The target is the competence protein ComFB from Chromatiales, or possibly one domain of it. The binding site is made of several helices and adjoining loop residues, and the binder is a nanobody.

Target sequence: MNFDEIHNYYEQLVINYLVETAIQEHQLTDSDLIVDVACIALNRLPARYIRHDVDMAFFLTSHERLQMQHRVIQEIKTAITQVKARHAEDDLV

Starting nanobody: QVQLVESGGGLVQAGGSLRLSCAASGRTSSLLGMGWFRQAPGKERESVAAITLSDGTAHYADSVKGRFTISRDNSKNTVYLQMNSLKPEDTAVYYCAALSRDRLSLFGDPFYWGQGTQVTVSS

Co-folded model of the target and the binder:
Amino acid sequence: MNFDEIHNYYEQLVINYLVETAIQEHQLTDSDLIVDVACIALNRLPARYIRHDVDMAFFLTSHERLQMQHRVIQEIKTAITQVKARHAEDDLV
Amino acid sequence: QVQLVESGGGLVQAGGSLRLSCAASGRTSSLLGMGWFRQAPGKERESVAAITLSDGTAHYADSVKGRFTISRDNSKNTVYLQMNSLKPEDTAVYYCAALSRDRLSLFGDPFYWGQGTQVTVSS
Repeated sequence: MNFDEIHNYYEQLVINYLVETAIQEHQLTDSDLIVDVACIALNRLPARYIRHDVDMAFFLTSHERLQMQHRVIQEIKTAITQVKARHAEDDLV
Repeated sequence: QVQLVESGGGLVQAGGSLRLSCAASGRTSSLLGMGWFRQAPGKERESVAAITLSDGTAHYADSVKGRFTISRDNSKNTVYLQMNSLKPEDTAVYYCAALSRDRLSLFGDPFYWGQGTQVTVSS
């Protein structure tokens, strides 16, 4: 049995968005904070556990893709706000 | 950079068969899967079939299930679409597409695309 194939489809979407945007659009340069953002965002996204990205990527409609895109961006923005608030409090110590 | 080269399209009578090929070259190590879309005049492009390169698992649109078979060769750089029992409704430009993990993102197209090959099914 091989359970290593099971993953949430949102994982790669979140990671790629953060890699593309974290520094330039959100001024988030600490890699530990970026990983924290990913965890928080993924915990707020719907469960889309799959084995094969191919099934999702080839067969999602344009409407479904836009809905997923919008949701991921909103959850990442929320997660960034939360992580920055916690980081600012830690710096006061 | 991945390049896709399609072949095998053409004109065939209804009930006939065609076999499409798509060869991938370039940075193919990041490819998760390959497959086919088609677009008829005045219609939106639609998925037809796809195959996961790591284990050969195939996926089909309902409209082609039982008639079309997607397969890969052992090199994992070439996929084939065997199209049997062709109908005039299958007439379209067929595009090979390759899914790459590094392009799987919120923005932009996650696929590399071939140039398209015409399939025409006459009555």

Numbering runs sequentially along each chain, with no antibody scheme. At the start, the nanobody's framework, CDR2 and CDR3 surround the target's Phe58, while CDR2 also meets target His52. Further along CDR3, Leu106 and Phe107 lie against a helical patch formed by target Leu13, Tyr17, Gln69, Val72 and Ile73.

All structures and binding predictions here come from computation, not measurement. Mutations are always in the nanobody, and each design is made from and compared with the parent, the best design so far. Mutations carry forward only when their design becomes the parent.

## Design 1

P110E replaces a CDR3 proline that only grazes target Arg65. Predicted affinity rises, and this design becomes the parent. Glu110 forms a salt bridge with Arg65, and the binder's Arg101 and Asp102 gain backbone hydrogen bonds to target Asn16. Charge pairing probably helps, and removing the proline may also let the loop settle.

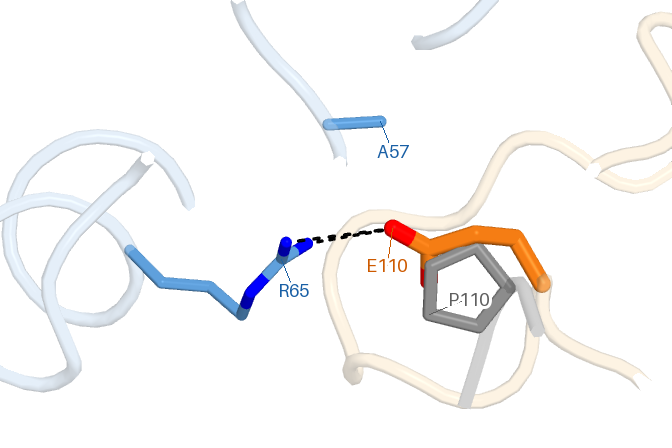
P110E beside target Ala57 and Arg65, with the old side chain gray, the new one orange and target residues blue. Only one of the repeated predictions is pictured each time, with dashes for its possible hydrogen bonds; the text goes by what most predictions agree on, which may be fewer bonds.

## Design 2

L99Y alters a CDR3 leucine resting against target Asp53, Val54 and Ala57. The mutation is predicted to be damaging. Tyr99 hydrogen-bonds to Asp53 and reaches Phe58 but leaves Val54, and binder Arg101 loses its bond to target Asn16. The ring may fit this space less well than leucine.

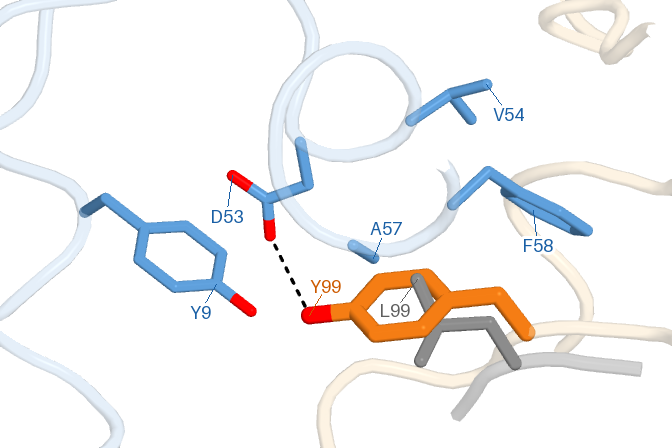
L99Y with target Asp53, Val54, Ala57 and Phe58.

## Design 3

T52V + S100P changes a CDR2 threonine lying against target His52 and a CDR3 serine with no steady contact. The pair outperforms the parent in silico and is carried forward. Val52 touches both His52 and Val54 of the target, plausibly because a methyl group suits that spot better than a hydroxyl. Pro100 makes no steady contact but could stiffen the loop, so either mutation may be responsible.

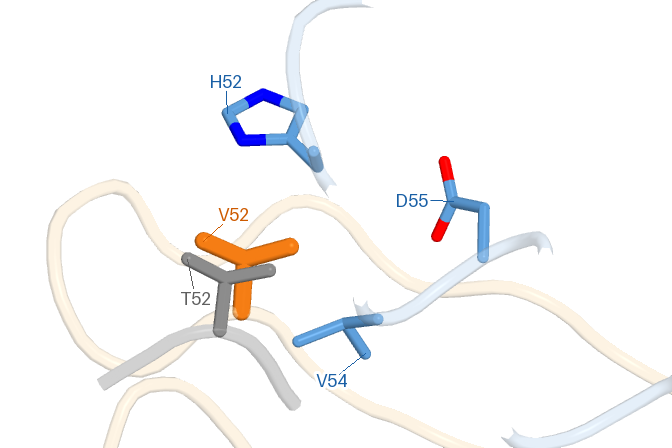
T52V near target His52, Val54 and Asp55.

## Design 4

L99I + R103L + S105E + F111S is confined to CDR3. In the parent, Leu99 contacts target Asp53, Val54 and Phe58, Arg103 brushes Asn16, Ser105 makes a backbone hydrogen bond to Arg65, and Phe111 covers Ala57 and Phe58. Predicted affinity falls sharply. No reliable complex emerges, so there are no new contacts to read. Removing an aromatic neighbour of Phe58 is one possible cause.

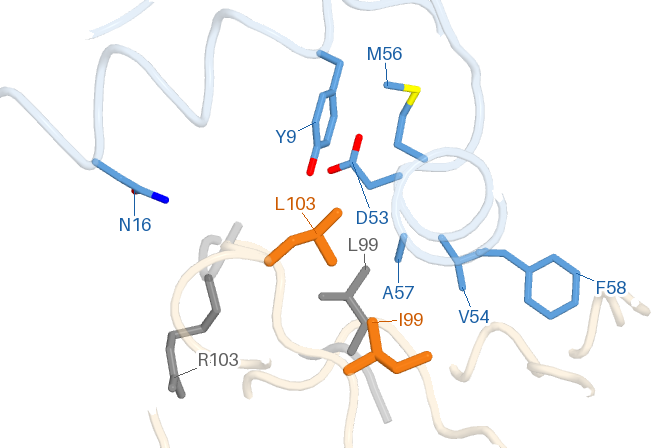
L99I + R103L, with target residues including Asn16, Asp53 and Phe58.

## Design 5

G35L + V52T + L99F + F111W enlarges three residues next to target Phe58, of which Gly35 touches it only lightly, and reverts the valine against target His52 and Val54. The combination is predicted to be severely damaging, and the binder's placement is uncertain. So much added bulk could leave Phe58 too little room.

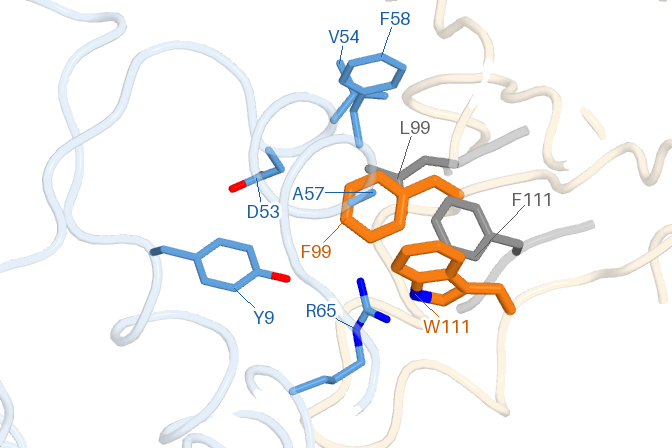
L99F + F111W, with target residues including Val54, Ala57 and Phe58.

## Design 6

L99M + S105L replaces the leucine beside target Asp53, Val54 and Phe58 and the serine whose backbone bonds to Arg65. Predicted affinity is much lower. Met99 keeps those neighbours and adds Ala57, while Leu105 lies against target Leu13, Tyr17 and Gln69. Binder Leu106 loses Leu13, and Leu104 loses Tyr9 and its bond to Asn16, suggesting that the new leucine displaces the residues flanking it.

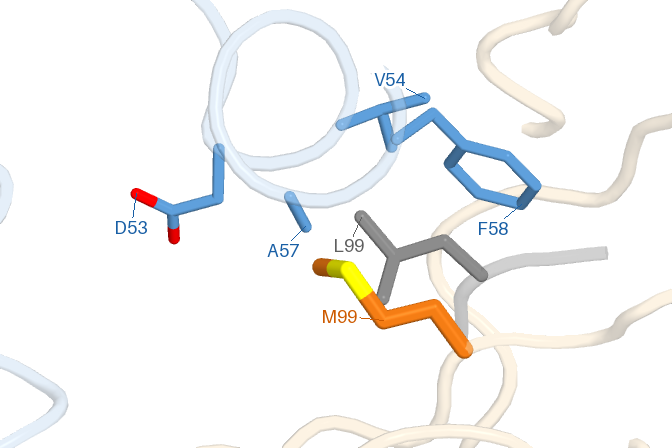
L99M among target Asp53, Val54, Ala57 and Phe58.

## Design 7

G33P substitutes a CDR1 glycine in slight contact with target Val54 and Phe58. The design underperforms badly in silico and yields no trustworthy binding geometry. Proline adds bulk and restricts the backbone, and either could disturb a position this close to the target.

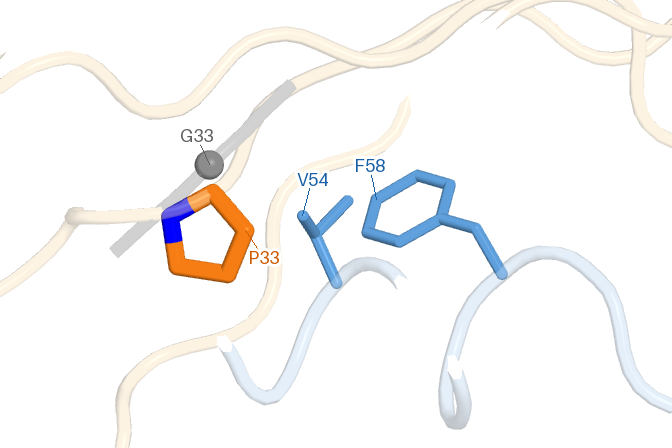
G33P next to target Val54 and Phe58.

## Design 8

D55N + D102E makes conservative changes to binder Asp55, hydrogen-bonded to target His52, and Asp102, which has a backbone bond to target Asn16. Predicted affinity decreases steeply. Asn55 retains its bond, but Glu102 only skims Asn16, and binder Leu106 loses target Ile73. These modest shifts do not fully explain so large a drop.

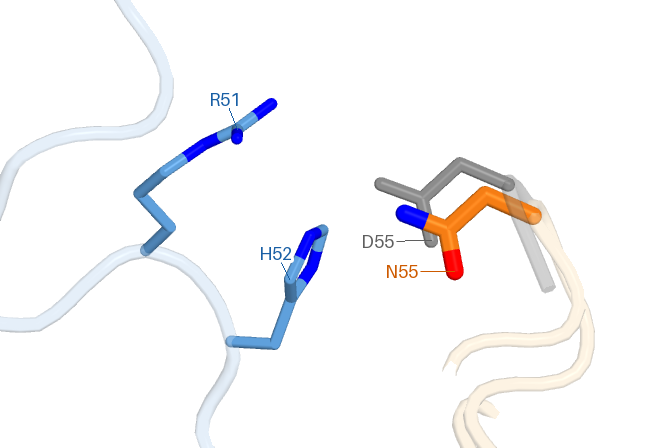
D55N beside target Arg51 and His52.

## Design 9

D102H + S105A + L106T + E110L removes residues bonded to target Asn16 (Asp102) and Arg65 (Ser105 and Glu110), along with the leucine spanning the helical patch. Predicted affinity is lower. Ala105 takes up a backbone bond to Asn16, His102 has no steady partner, and Leu110 touches Ala57 and Arg65 without a salt bridge. Thr106, smaller and more polar, gives up most of the patch, a likely part of the cost.

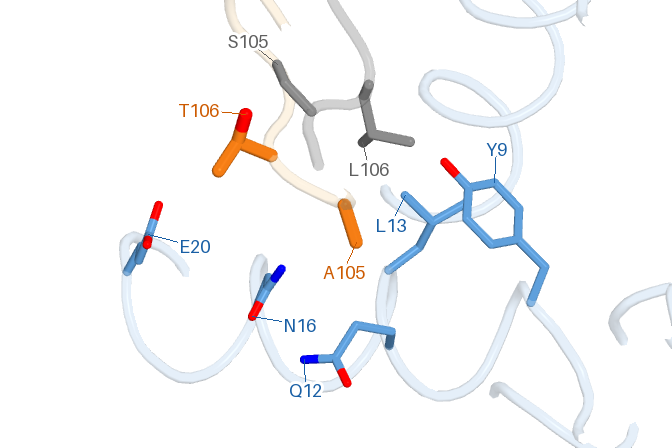
L106T + S105A near target Gln12, Leu13 and Asn16, with the old binder overlaid on the new pose.

## Design 10

L32K + V52N + D102N + E110L changes Leu32, on the fringe of target Asp53 and Val54, plus the residues that meet target His52, Asn16 and Arg65, respectively. Together they are predicted to be highly damaging. Lys32 forms a salt bridge with Asp53 and Asn52 hydrogen-bonds to His52. However, Asn102 lacks the Asn16 bond, and both the salt bridge and the backbone bond to Arg65 disappear. The new polar contacts apparently cannot compensate.

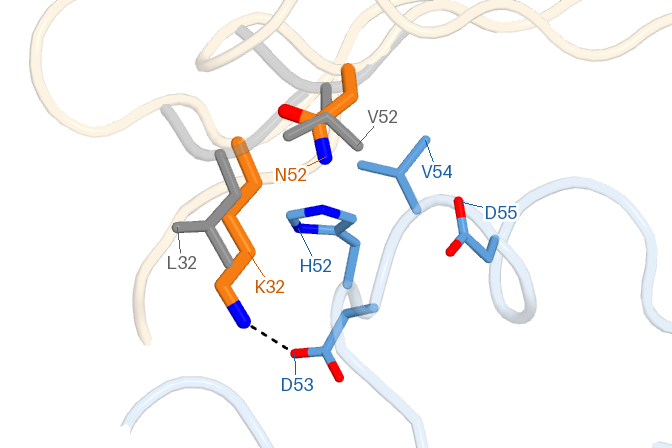
V52N + L32K with target His52, Asp53, Val54 and Asp55.

## Design 11

L32Q + G33L + A97G + F107N alters three residues that lightly touch the target around Val54 and Phe58, and a phenylalanine set against target Tyr17 and Gln69. Predicted affinity falls a long way, with no dependable model of the complex. Losing the ring at 107 or crowding position 33 could each contribute.

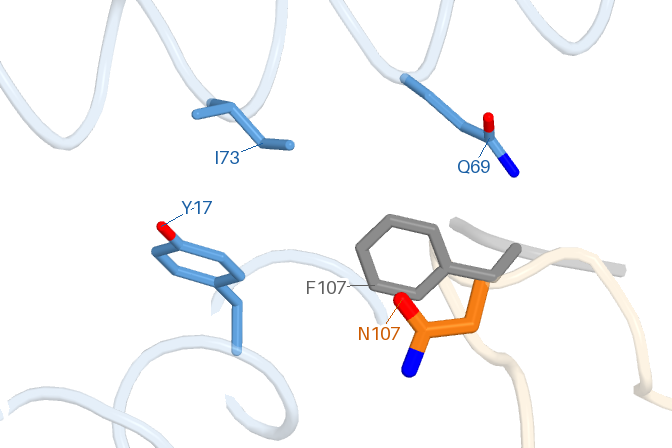
F107N near target Tyr17, Gln69 and Ile73.

## Design 12

G108L adds a side chain to a CDR3 glycine that just reaches target Arg65. This design strongly underperforms the parent in silico. Leu108 presses against Arg65, and binder Ser105 loses its backbone bond to that arginine. Glycine probably provides the clearance or backbone shape that this bond needs.

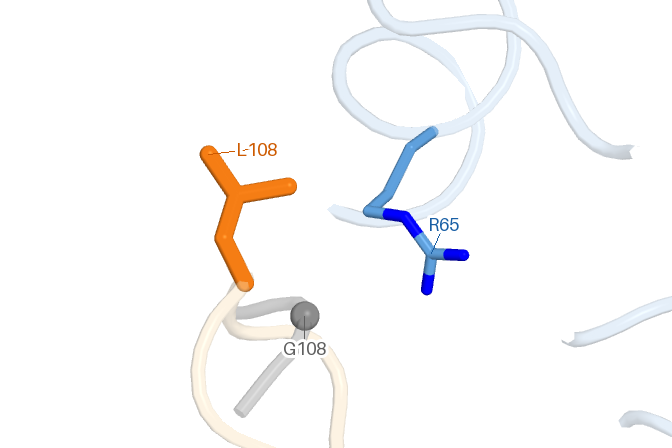
G108L beside target Arg65.

## Design 13

L99F + E110P changes the leucine next to target Asp53, Val54 and Phe58 and reverts the glutamate paired with Arg65. Predicted affinity decreases greatly. Phe99, like tyrosine earlier, loses Val54. Pro110 touches Arg65 but offers no charge, and binder Ser105 no longer bonds to it. Both mutations probably cost something, as Designs 1 and 2 suggest.

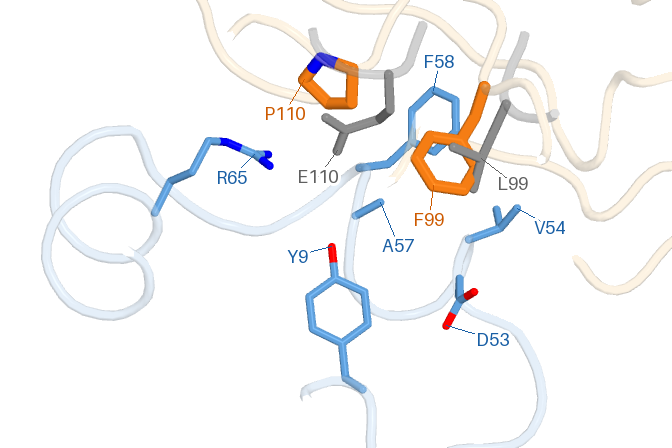
L99F + E110P, with target residues including Val54, Phe58 and Arg65.

## Design 14

G33M + T57Y + R103D + L104K includes a leucine that contacts target Tyr9, Gln12 and Asp53 and makes a backbone bond to Asn16. Of the others, Gly33 grazes target Val54 and Phe58, Arg103 grazes Asn16, and Thr57 has no steady contact. Predicted affinity is far lower. Met33 and Tyr57 gain contacts around target Val54, but Asp103 has no stable partner and Lys104 keeps only a faint touch on Asn16. The binder seems to shift, giving up the leucine's broad contact.

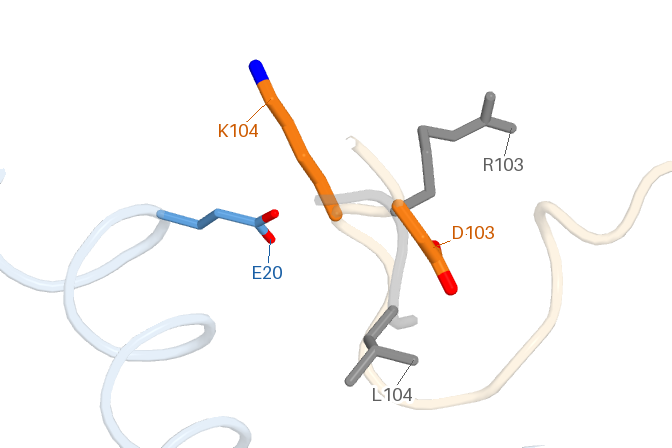
L104K + R103D with target Glu20, the old binder superimposed on the new pose.

## Design 15

S105P + E110D replaces the residues that hold target Arg65 by a backbone bond and a salt bridge. The design underperforms in silico. Asp110 preserves the salt bridge, but Pro105 loses the backbone bond, and binder Phe107 leaves target Gln69. Proline may distort the loop, although the shorter acid could also matter.

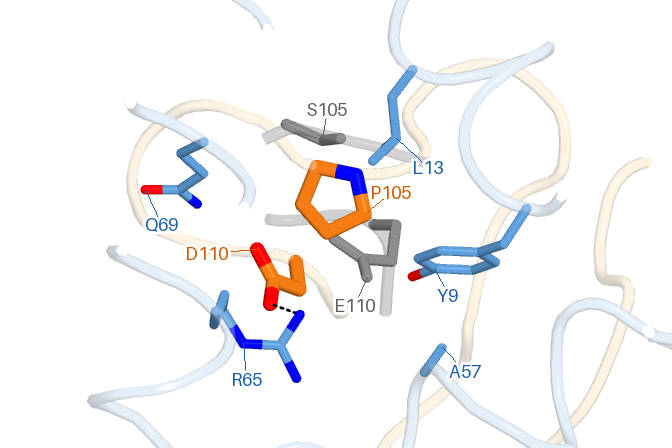
S105P + E110D, with target residues including Leu13, Arg65 and Gln69.

## Design 16

L32V + M34T + D102N + L106I changes CDR1 residues at the margins of target Val54 and Phe58, the aspartate bonded to Asn16, and the leucine on the helical patch. The set is predicted to be advantageous, giving a new parent. Val32 and Thr34 stay peripheral, while Asn102 keeps the Asn16 bond and adds Gln12. Ile106 retains all of leucine's contacts, and framework Ser47 gains a hydrogen bond to the backbone of target Phe58. The fit may be subtly better, but no single mutation can be credited.

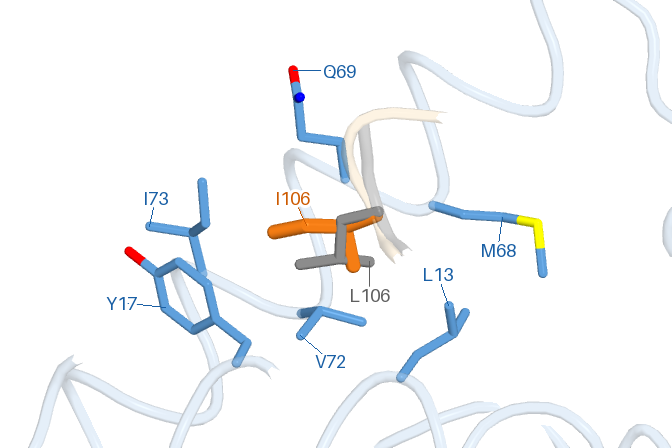
L106I, with target residues including Leu13, Tyr17, Val72 and Ile73.

## Design 17

I106Y replaces the isoleucine that covers target Leu13, Tyr17, Gln69, Val72 and Ile73 and has a backbone bond to Gln69. Predicted affinity falls steeply. Tyr106 touches only Tyr17 and Gln69, the backbone bond disappears, and binder Phe107 loses Tyr17. The patch appears to need an aliphatic side chain of intermediate size, with tyrosine too bulky and threonine too small or polar.

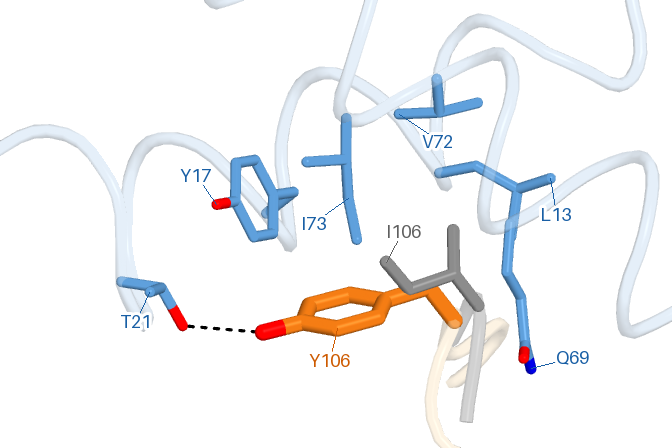
I106Y, with target residues including Tyr17, Gln69, Val72 and Ile73.

## Design 18

S54T + L99N changes a CDR2 serine that brushes target His52 and the leucine now against target Asp53 and Phe58. The pair is predicted to be very damaging. Thr54 remains marginal, Asn99 keeps only Phe58, and binder Ile106 loses its bond to target Gln69. A polar amide at a largely nonpolar site is the likelier cause.

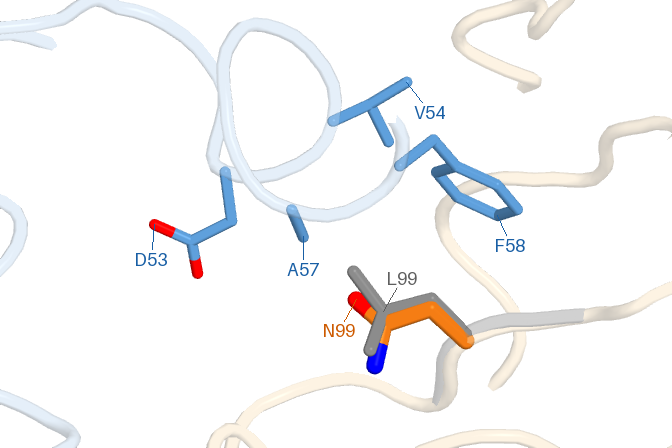
L99N among target Asp53, Val54, Ala57 and Phe58.

## Design 19

S105I replaces the serine whose backbone bonds to target Arg65. Predicted affinity decreases. Ile105 makes only glancing contact with target Leu13, Asn16 and Glu20, and the Arg65 bond is gone. Leucine, alanine and proline here also lacked that bond, so serine may support a particular loop shape.

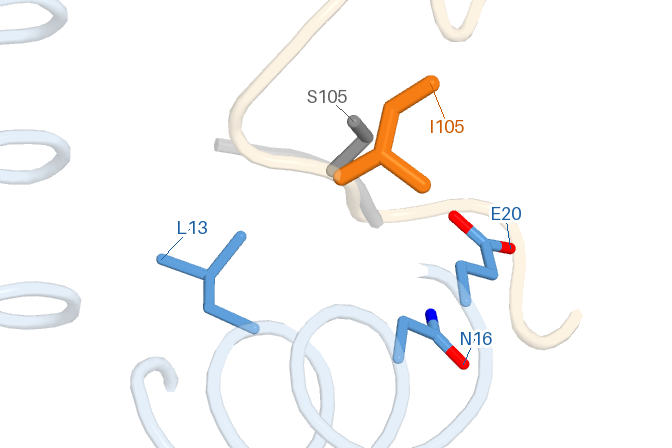
S105I near target Leu13, Asn16 and Glu20.

## What the predictions favor

The best design overall is Design 16, carrying L32V + M34T + T52V + S100P + D102N + L106I + P110E. Its predicted affinity is much higher than the starting nanobody's, and its interface is modelled with confidence.

Final nanobody: QVQLVESGGGLVQAGGSLRLSCAASGRTSSLVGTGWFRQAPGKERESVAAIVLSDGTAHYADSVKGRFTISRDNSKNTVYLQMNSLKPEDTAVYYCAALPRNRLSIFGDEFYWGQGTQVTVSS

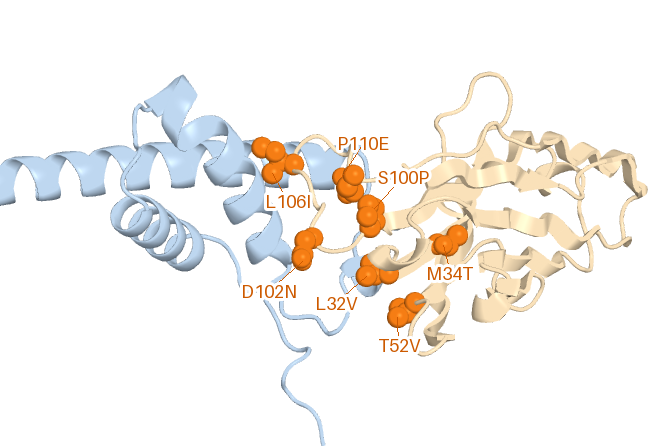
The whole final complex, with the target pale blue, the binder pale orange and side chains that differ from the start as orange spheres.

The predictions favor two largely nonpolar contact regions. Target Phe58 is enclosed by binder Phe37, Ala50, Leu99 and Phe111, with Val52 nearby against target His52 and Val54. Leucine is preferred at 99, though only tyrosine was tried there alone. The helical patch takes isoleucine or leucine at 106 and is flanked by binder Phe107, while Leu104 covers target Tyr9 and Gln12.

Polar contacts complete the interface. Target Arg65 is best met by glutamate at 110 and the backbone of Ser105, and target Asn16 by backbone bonds from binder Asn102 and Leu104.

The predictions argue against replacing binder Gly33, Gly108 or Ser105, putting tyrosine at 99 or 106, and making the nonpolar anchors polar, although that last lesson rests on combined mutations. Repeatedly, a design gains a new contact yet fares worse while losing established ones, so each mutation should be judged across the whole interface.